# Side-chain replacements in a minibinder against a PTS EIIA protein

The starting design was a 94-residue helical minibinder that lay with its second and third helices against the target, a PTS EIIA type-2 domain-containing protein from the Bacillus cereus group. All structures and binding effects here, however plausible, were computed rather than measured.

Target sequence: MQILKRELIILDIDATTAEEAVKELGILLVENNLSNKEYVFSLLDTYRMDINPFVLSHMVAIAQTDAYEDVHNDALVLVRLKHTVDFGKLSRQPVRLLFGITATNSDTHLKMHNMIVELINNDTAFSALLNEKTPDSLFEVLQYHLNKRNHN

Starting binder: PSRFERKLQKILREAGVEEAFTKKMGATMASLYDQQVDIPSKGTRSKEGSQEVKLNTVAFFILMNLKKAKVSEETKRESYDKAKAAVEEEIAAN

Structure prediction before any mutation:
């Protein structure tokens, strides 16, 4: 099953705060029937914790939570931010790439999290995430890298 | 289970995380650590960046388990810090 889709990639949105960026990602989830609104409330509650667990690495965050009952479909989404946005609570943590995960269970959640890890650890894929100009061109680069893990 | 896996499971049990969930998440977290060590070098960012990603991945799933625990917020914070430190030590040893 293909989890990443062209229509779930939004490039260069003009969010100015981390909460605004998470809300924009939440709209994408609900409008594409990936989750209900309660899932988006859970994402925001998770972001608002004293320890913000969304930052994965330099420039990369994942909007994710454990409200599996509020997910309709397993999907990976990407919202690239036009400018860096600070996701940090105790120290500055600049983000340009905000992924989102909808998963119907914890095993699928971990697998999808690992797919993101593989993309950002690949230099070609990571450069494409930051620099590709269109959702279509970025999708094709990412799909190539995700598919080569499935060949012998 | 590995020494690291047992250490993680103990921390989660002491925080009051349900036994079945503790075993599943402990084993999953340890396997995630092992998988990321084996990522092919071609296209890999840096060793330091890869280790940061391993830490933050494990920390997220630990935090989600602790969120559900029926202990004080202070105990959740202390358990999170202990578990994160255990992961940091394991990464540094490898």
């Amino acid at each position: 099953m293909q989890i990443l889709k062209r229509e779930l990639i939004i490039l260069d949105i003009d969010a100015t705060t981390a909460e605004e960026a998470v809300k924009e990602l939440g709209i994408l989830l609900v409008e594409n029937n990936l989750s209900n609104k309660e899932y988006v409330f859970s994402l925001l509650d998770t972001y608002r914790m004293d320890i913000n667990p969304f930052v994965l690495s330099h420039m990369v965050a994942i909007a994710q939570t454990d409200a599996y009952e509020d997910v309709h479909n397993d999907a990976l989404v990407l919202v690239r931010l036009k400018h860096t946005v600070d996701f940090g609570k105790l120290s500055r943590q600049p983000v340009r790439l905000l992924f989102g995960i909808t998963a119907t269970n914890s095993d699928t959640h971990l697998k999808m999290h690992n797919m993101i890890v593989e993309l950002i650890n690949n230099d070609t894929a990571f450069s494409a995430l930051l620099n590709e100009k269109t959702p279509d061109s970025l999708f094709e680069v990412l799909q190539y890298h995700l598919n080569k893990r499935n060949h012998n | 289970p590995s020494r690291f896996e047992r250490k993680l499971q103990k921390i989660l049990r002491e925080a009051g995380v349900e036994e079945a969930f503790t075993k599943k998440m402990g084993a999953t977290m340890a396997s995630l650590y092992d998988q990321q060590v084996d990522i092919p070098s071609k296209g890999t960012r840096s060793k330091e960046g890869s280790q940061e990603v391993k830490l933050n991945t494990v920390a997220f799933f630990i935090l989600m388990n602790l969120k559900k625990a029926k202990v004080s917020e202070e105990t959740k914070r202390e358990s999170y810090d202990k578990a994160k430190a255990a992961v940091e030590e394991e990464i540094a040893a490898n």

Binder helix 3 supplied most of the interface. Its Val53, Phe60, Phe61 and Leu63 covered a surface including target Ile51, Pro53, Leu56, His109 and Leu110, while its Lys67 and Lys68 paired with target Asp66. Helix 2 ran along target Leu110, Asn114 and Val117, the following loop reached target Asn121, and helix 4 rested against target Ile51.

## 1. R45M

As a result of R45M, predicted affinity increased. In the binder's loop, arginine had leaned on target Asn121. Methionine kept that contact, added a backbone hydrogen bond to it and reached target Ile120, suggesting that an uncharged, greasy side chain suited the site. This mutant became the parent sequence, the basis for further comparison.

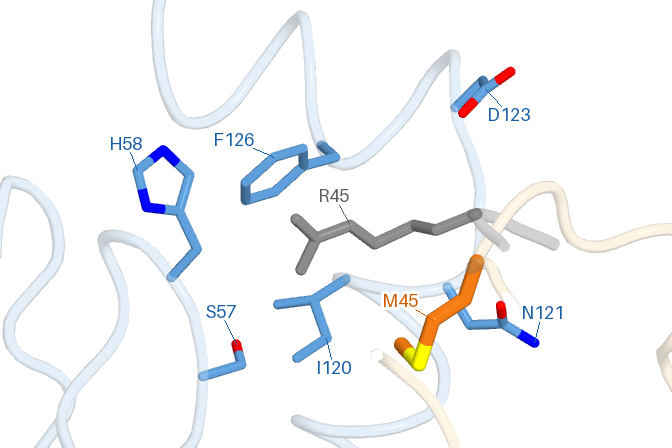
R45M near target Ile120 and Asn121, with the old side chain gray, the new one orange and target residues blue. These views use one predicted model apiece and draw its polar contacts as dashes; the description keeps to bonds found in a majority of the models.

## 2. Q36I/T57Q

With Q36I/T57Q on the binder, computed affinity matched that of the parent sequence. Binder position 36 traded a glancing touch on target Val117 for packing against Leu110, and Gln57 stayed against target His113 while hydrogen-bonding to Asn114. Binder Phe61 lost target Leu110, perhaps cancelling these gains, and the pair was dropped.

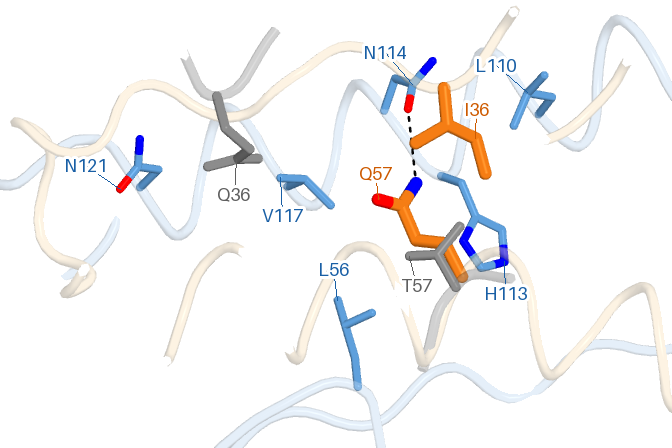
Q36I/T57Q with target Leu110, His113, Asn114 and Val117.

## 3. M45L

The M45L mutant's predicted affinity for the target was maintained. Leucine preserved the packing and backbone hydrogen bond with target Asn121 but gave up Ile120, so that contact alone probably did not explain methionine's advantage over arginine. The binder kept Met45.

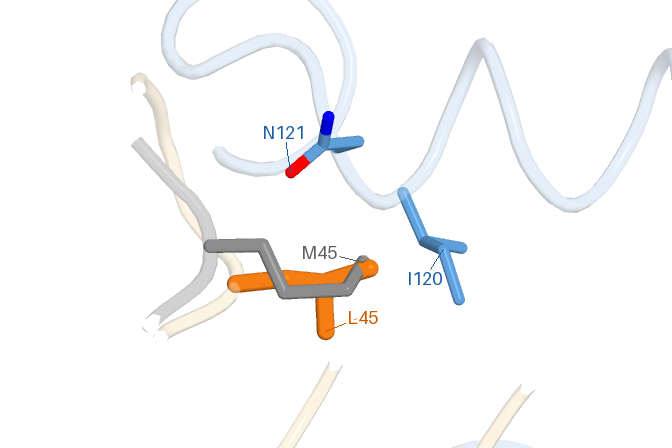
M45L beside target Ile120 and Asn121.

## 4. V53I

Placed in the parent sequence, V53I seemed unfavorable to modelled binding. Valine on helix 3 sat against target Leu56 and Val117, and isoleucine reached Ser57 and Ile120 as well. The extra contacts do not explain the decline, though the added carbon may have crowded an already snug site. Valine stayed.

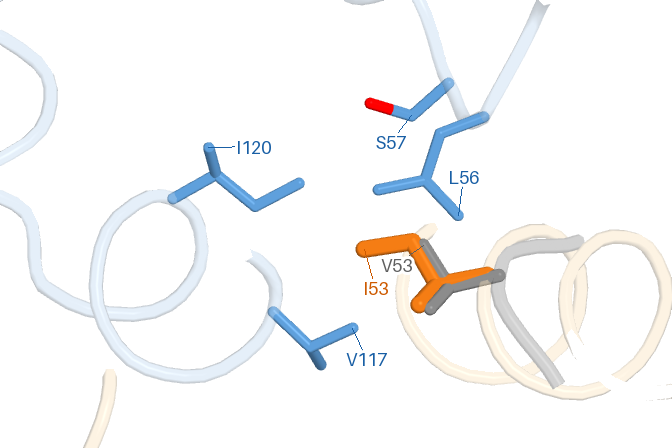
V53I among target Leu56, Ser57, Val117 and Ile120.

## 5. L32I

L32I raised the predicted affinity. In the parent sequence, this helix 2 leucine only grazed target Asn114, whereas isoleucine settled against target Leu110. Branching nearer the backbone may have presented nonpolar surface where the target's leucine could use it. The replacement was carried forward.

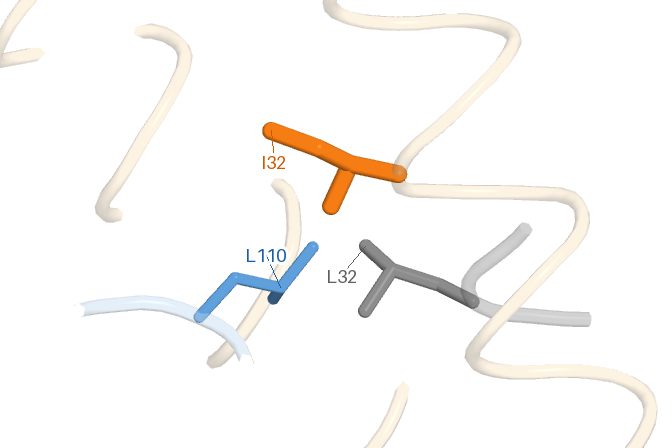
L32I beside target Leu110, with the old binder laid onto the new pose.

## 6. F61L/M64F

With F61L/M64F on the binder, computed affinity fell far below that of the parent sequence. Binder Phe61 had covered target His109 and Leu110, but leucine scarcely reached the latter. At binder position 64, phenylalanine left target Asp66 and spread across Thr46, Pro53, Gln64, Thr65 and His109. Elsewhere, binder Glu73 approached the like-charged target Asp50, and binder Thr44 lost a hydrogen bond to target Asp123. Either the missing ring or the added bulk could have been responsible, and both replacements were discarded.

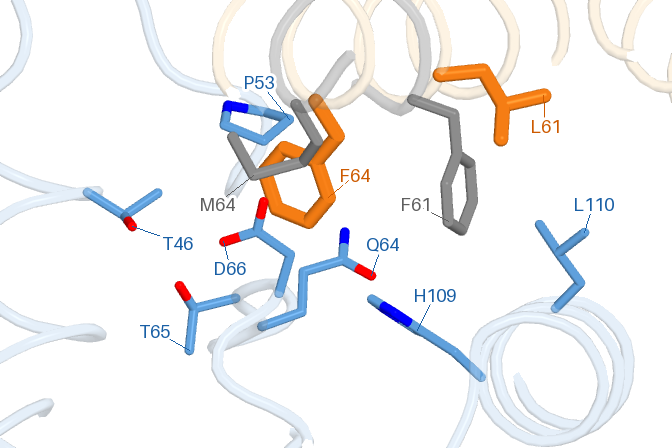
F61L/M64F with target Pro53, Gln64, Asp66, His109 and Leu110.

## 7. M45L/K67R

The M45L/K67R mutant's expected affinity was essentially unchanged. Leucine this time reproduced methionine's contacts. Arginine retained lysine's salt bridge to target Asp66 and its contact with Met49, adding hydrogen bonds to target Thr46 and Thr65. Such bonds compete with water, which may be why they brought no evident gain. Neither replacement was kept.

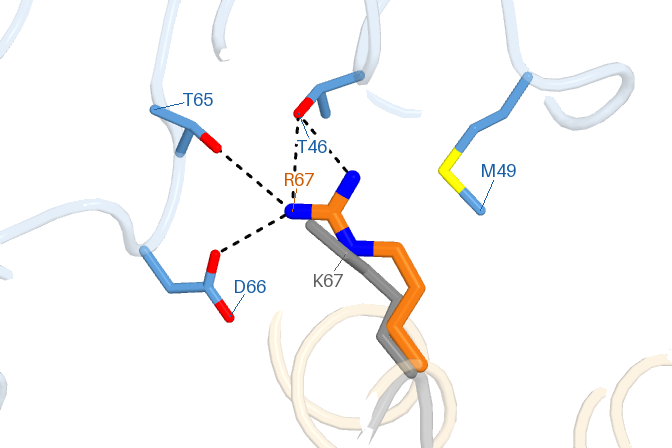
K67R with target Thr46, Met49, Thr65 and Asp66.

## 8. M25F/P40L

In the parent sequence, M25F/P40L appeared strongly favorable to predicted binding. Binder Pro40, late in helix 2, had offered only a backbone hydrogen bond to target Asn121. Leucine kept it and laid its side chain against target Val117 and Asn121. Binder Phe61 also regained an earlier contact with target His113.

Binder position 25 made no lasting target contact with either side chain. Leucine's new packing is therefore the more visible explanation, but phenylalanine could have acted through the binder's fold, and neither was tested alone. Both entered the parent sequence.

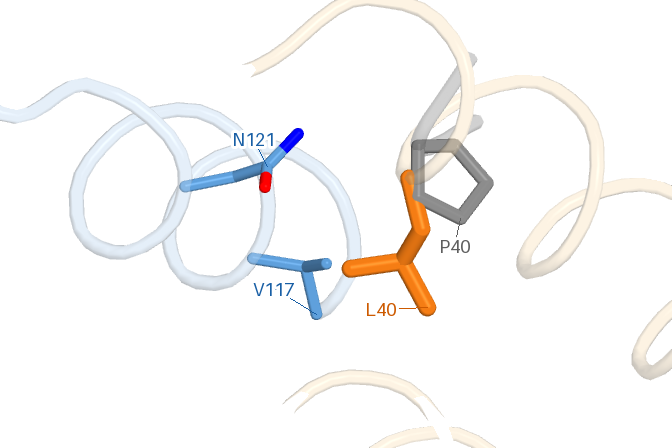
P40L beside target Val117 and Asn121.

## 9. F4I/Q36N

After F4I/Q36N, predicted affinity held. Binder position 4, on helix 1, stayed out of the interface. At position 36, asparagine hydrogen-bonded to target Asn114 just as glutamine now did, so amides of either length apparently served. The pair was not retained.

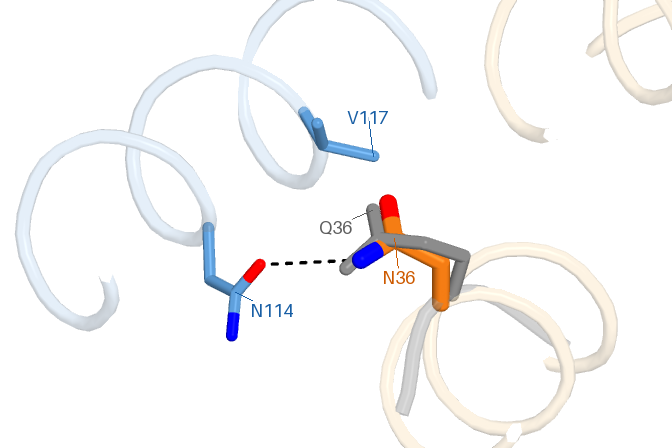
Q36N near target Asn114 and Val117.

## 10. T44D

With T44D in the binder's loop, modelled affinity was level with the parent sequence. Threonine had made a network of hydrogen bonds to target Asn121 and Asp123. Aspartate kept bonds to both backbones but lost the one to the Asp123 side chain, bringing two negative charges close. The backbone bonds may have mattered more. Threonine remained.

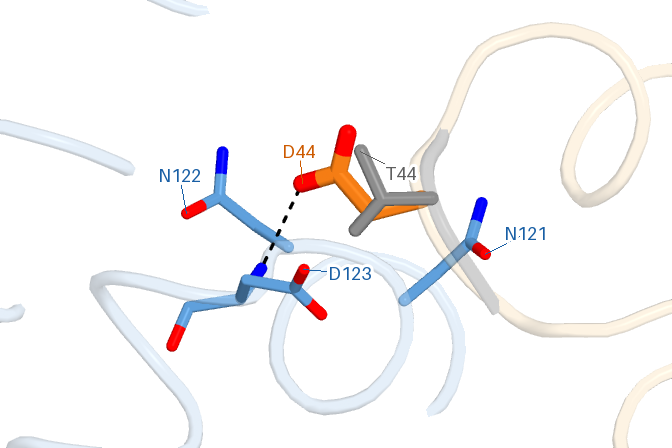
T44D beside target Asn121, Asn122 and Asp123.

## 11. K24E/Y80F

The K24E/Y80F mutant maintained its computed affinity. Binder Lys24 had begun in a salt bridge with target Asp107 but no longer had a consistent partner, and glutamate found none. On helix 4, phenylalanine met target Ile51 as tyrosine had, suggesting the hydroxyl was dispensable. The parent sequence stood.

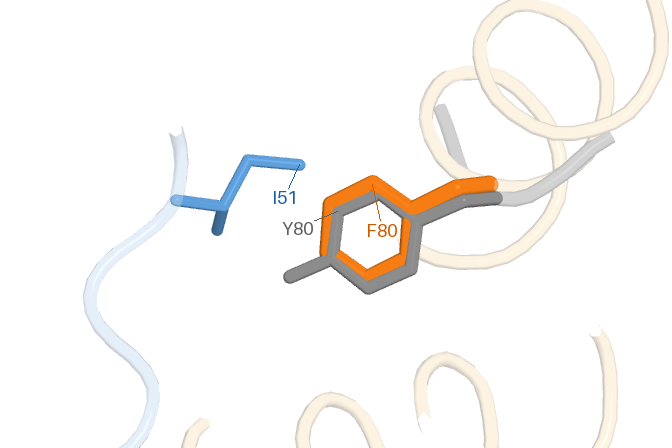
Y80F beside target Ile51.

## 12. F60L

F60L seemed inconsequential for predicted binding. The binder's ring had spanned target Pro53, Gln64 and His109, while leucine reached only Gln64. The contacts do not explain why so much packing could be spared. Phenylalanine was kept.

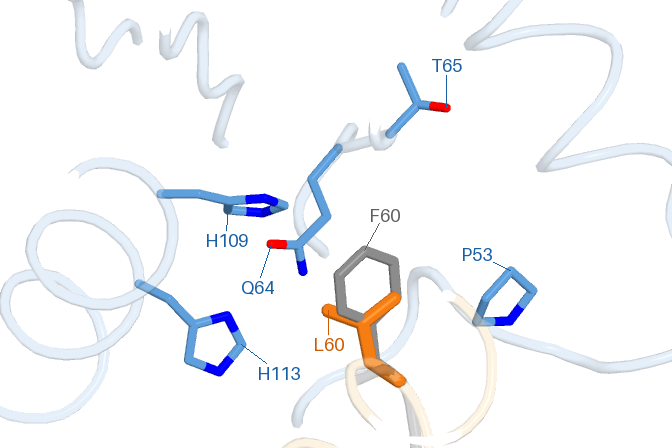
F60L among target Pro53, Gln64 and His109.

## 13. Y80L

Following Y80L, expected affinity held steady. Leucine lost tyrosine's contact with target Ile51 and merely brushed Asp50. Helix 3 shed some contacts but picked up target Thr46 and Met49, possibly in compensation. A ring at binder position 80 thus looked optional, although tyrosine stayed.

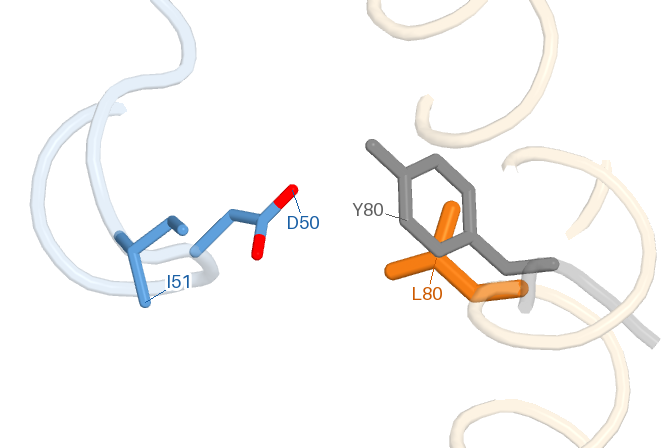
Y80L near target Asp50 and Ile51.

## 14. Q35Y

With Q35Y on helix 2, predicted affinity matched the parent sequence. Glutamine had hydrogen-bonded to target Asn114, and tyrosine rested against that residue instead, apparently an even exchange. The replacement was set aside.

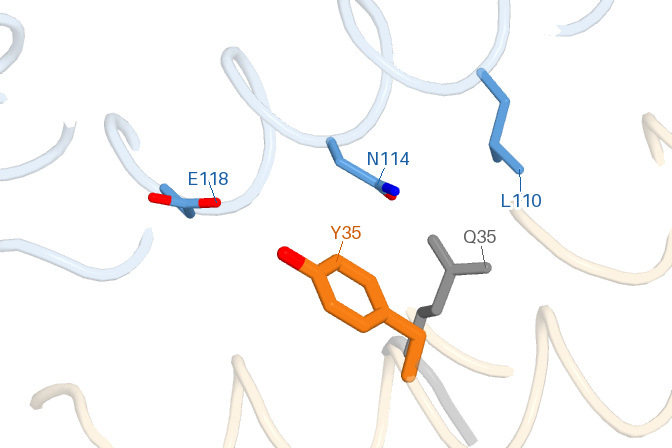
Q35Y with target Leu110, Asn114 and Glu118.

## 15. M64E

The M64E mutant's modelled affinity was preserved. Methionine had lain against target Thr65 and Asp66. Glutamate hydrogen-bonded to the backbone of that aspartate but also approached its negative charge, so attraction and repulsion may have balanced. Methionine remained.

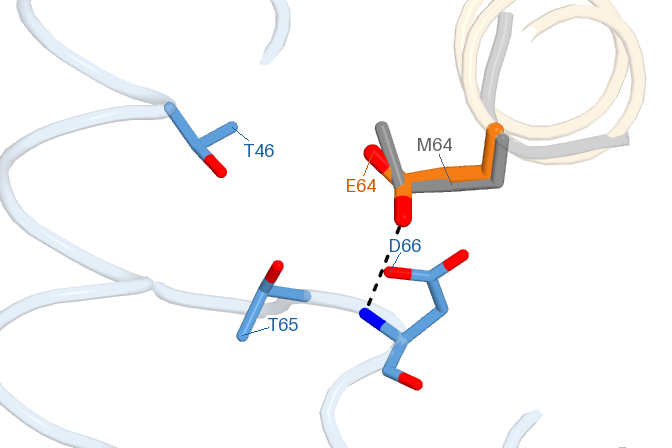
M64E near target Thr46, Thr65 and Asp66.

## 16. I39A/G43T

Introduced into the parent sequence, I39A/G43T appeared unfavorable to computed binding. Binder Ile39 had covered target Asn114, Val117 and Glu118, with a backbone hydrogen bond to Asn121, whereas alanine only skimmed Asn121. Threonine hydrogen-bonded to that same asparagine, which glycine had hardly touched, but neighboring binder Thr44 lost bonds to the backbones of target Asn121 and Asp123. Lost packing, a loop deprived of glycine's flexibility, or both could account for the decline. Neither replacement was kept.

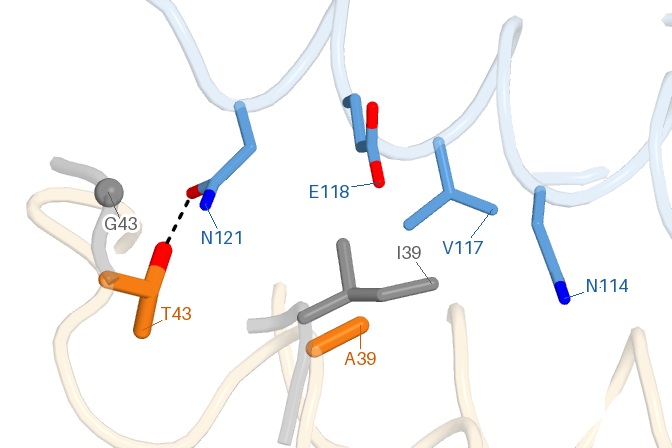
I39A/G43T with target Asn114, Val117, Glu118 and Asn121.

## The final design and what the target favors

The best design carried M25F/L32I/P40L/R45M and was predicted to bind far better than the start, with a confidently modelled interface.

Final binder: PSRFERKLQKILREAGVEEAFTKKFGATMASIYDQQVDILSKGTMSKEGSQEVKLNTVAFFILMNLKKAKVSEETKRESYDKAKAAVEEEIAAN

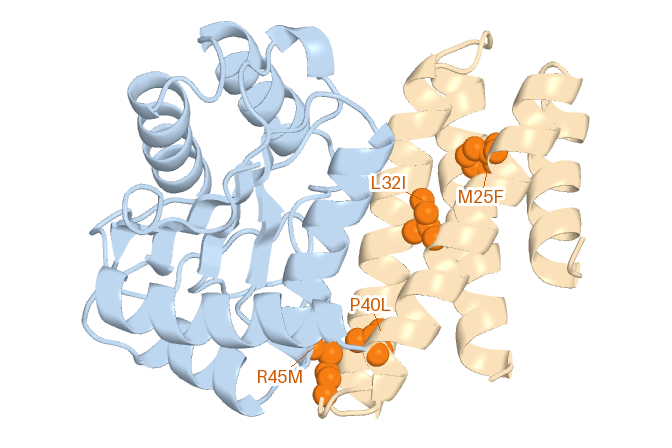
The final complex, with the target pale blue, the binder pale orange and side chains that differ from the start as orange spheres.

The predictions favor nonpolar side chains along the target surface from Leu110 to Asn121: isoleucine at binder position 32, leucine at 40 (tested only with Phe25), and methionine or leucine at 45. They also favor keeping binder Ile39 and Gly43, with the loop hydrogen-bonded to target Asn121 and Asp123. On binder helix 3, the preferred arrangement has a compact Val53 against target Leu56 and Val117, Phe61 over target His109 and Leu110, and a positive side chain at 67 facing target Asp66.

Binder positions 35, 36, 44, 60 and 80 tolerated the replacements tried, as did 64 with glutamate, and extra hydrogen bonds did not reliably help. The predictions argue against enlarging binder Val53 to isoleucine, shrinking Phe61 while placing a ring at 64, or trimming Ile39 while replacing Gly43.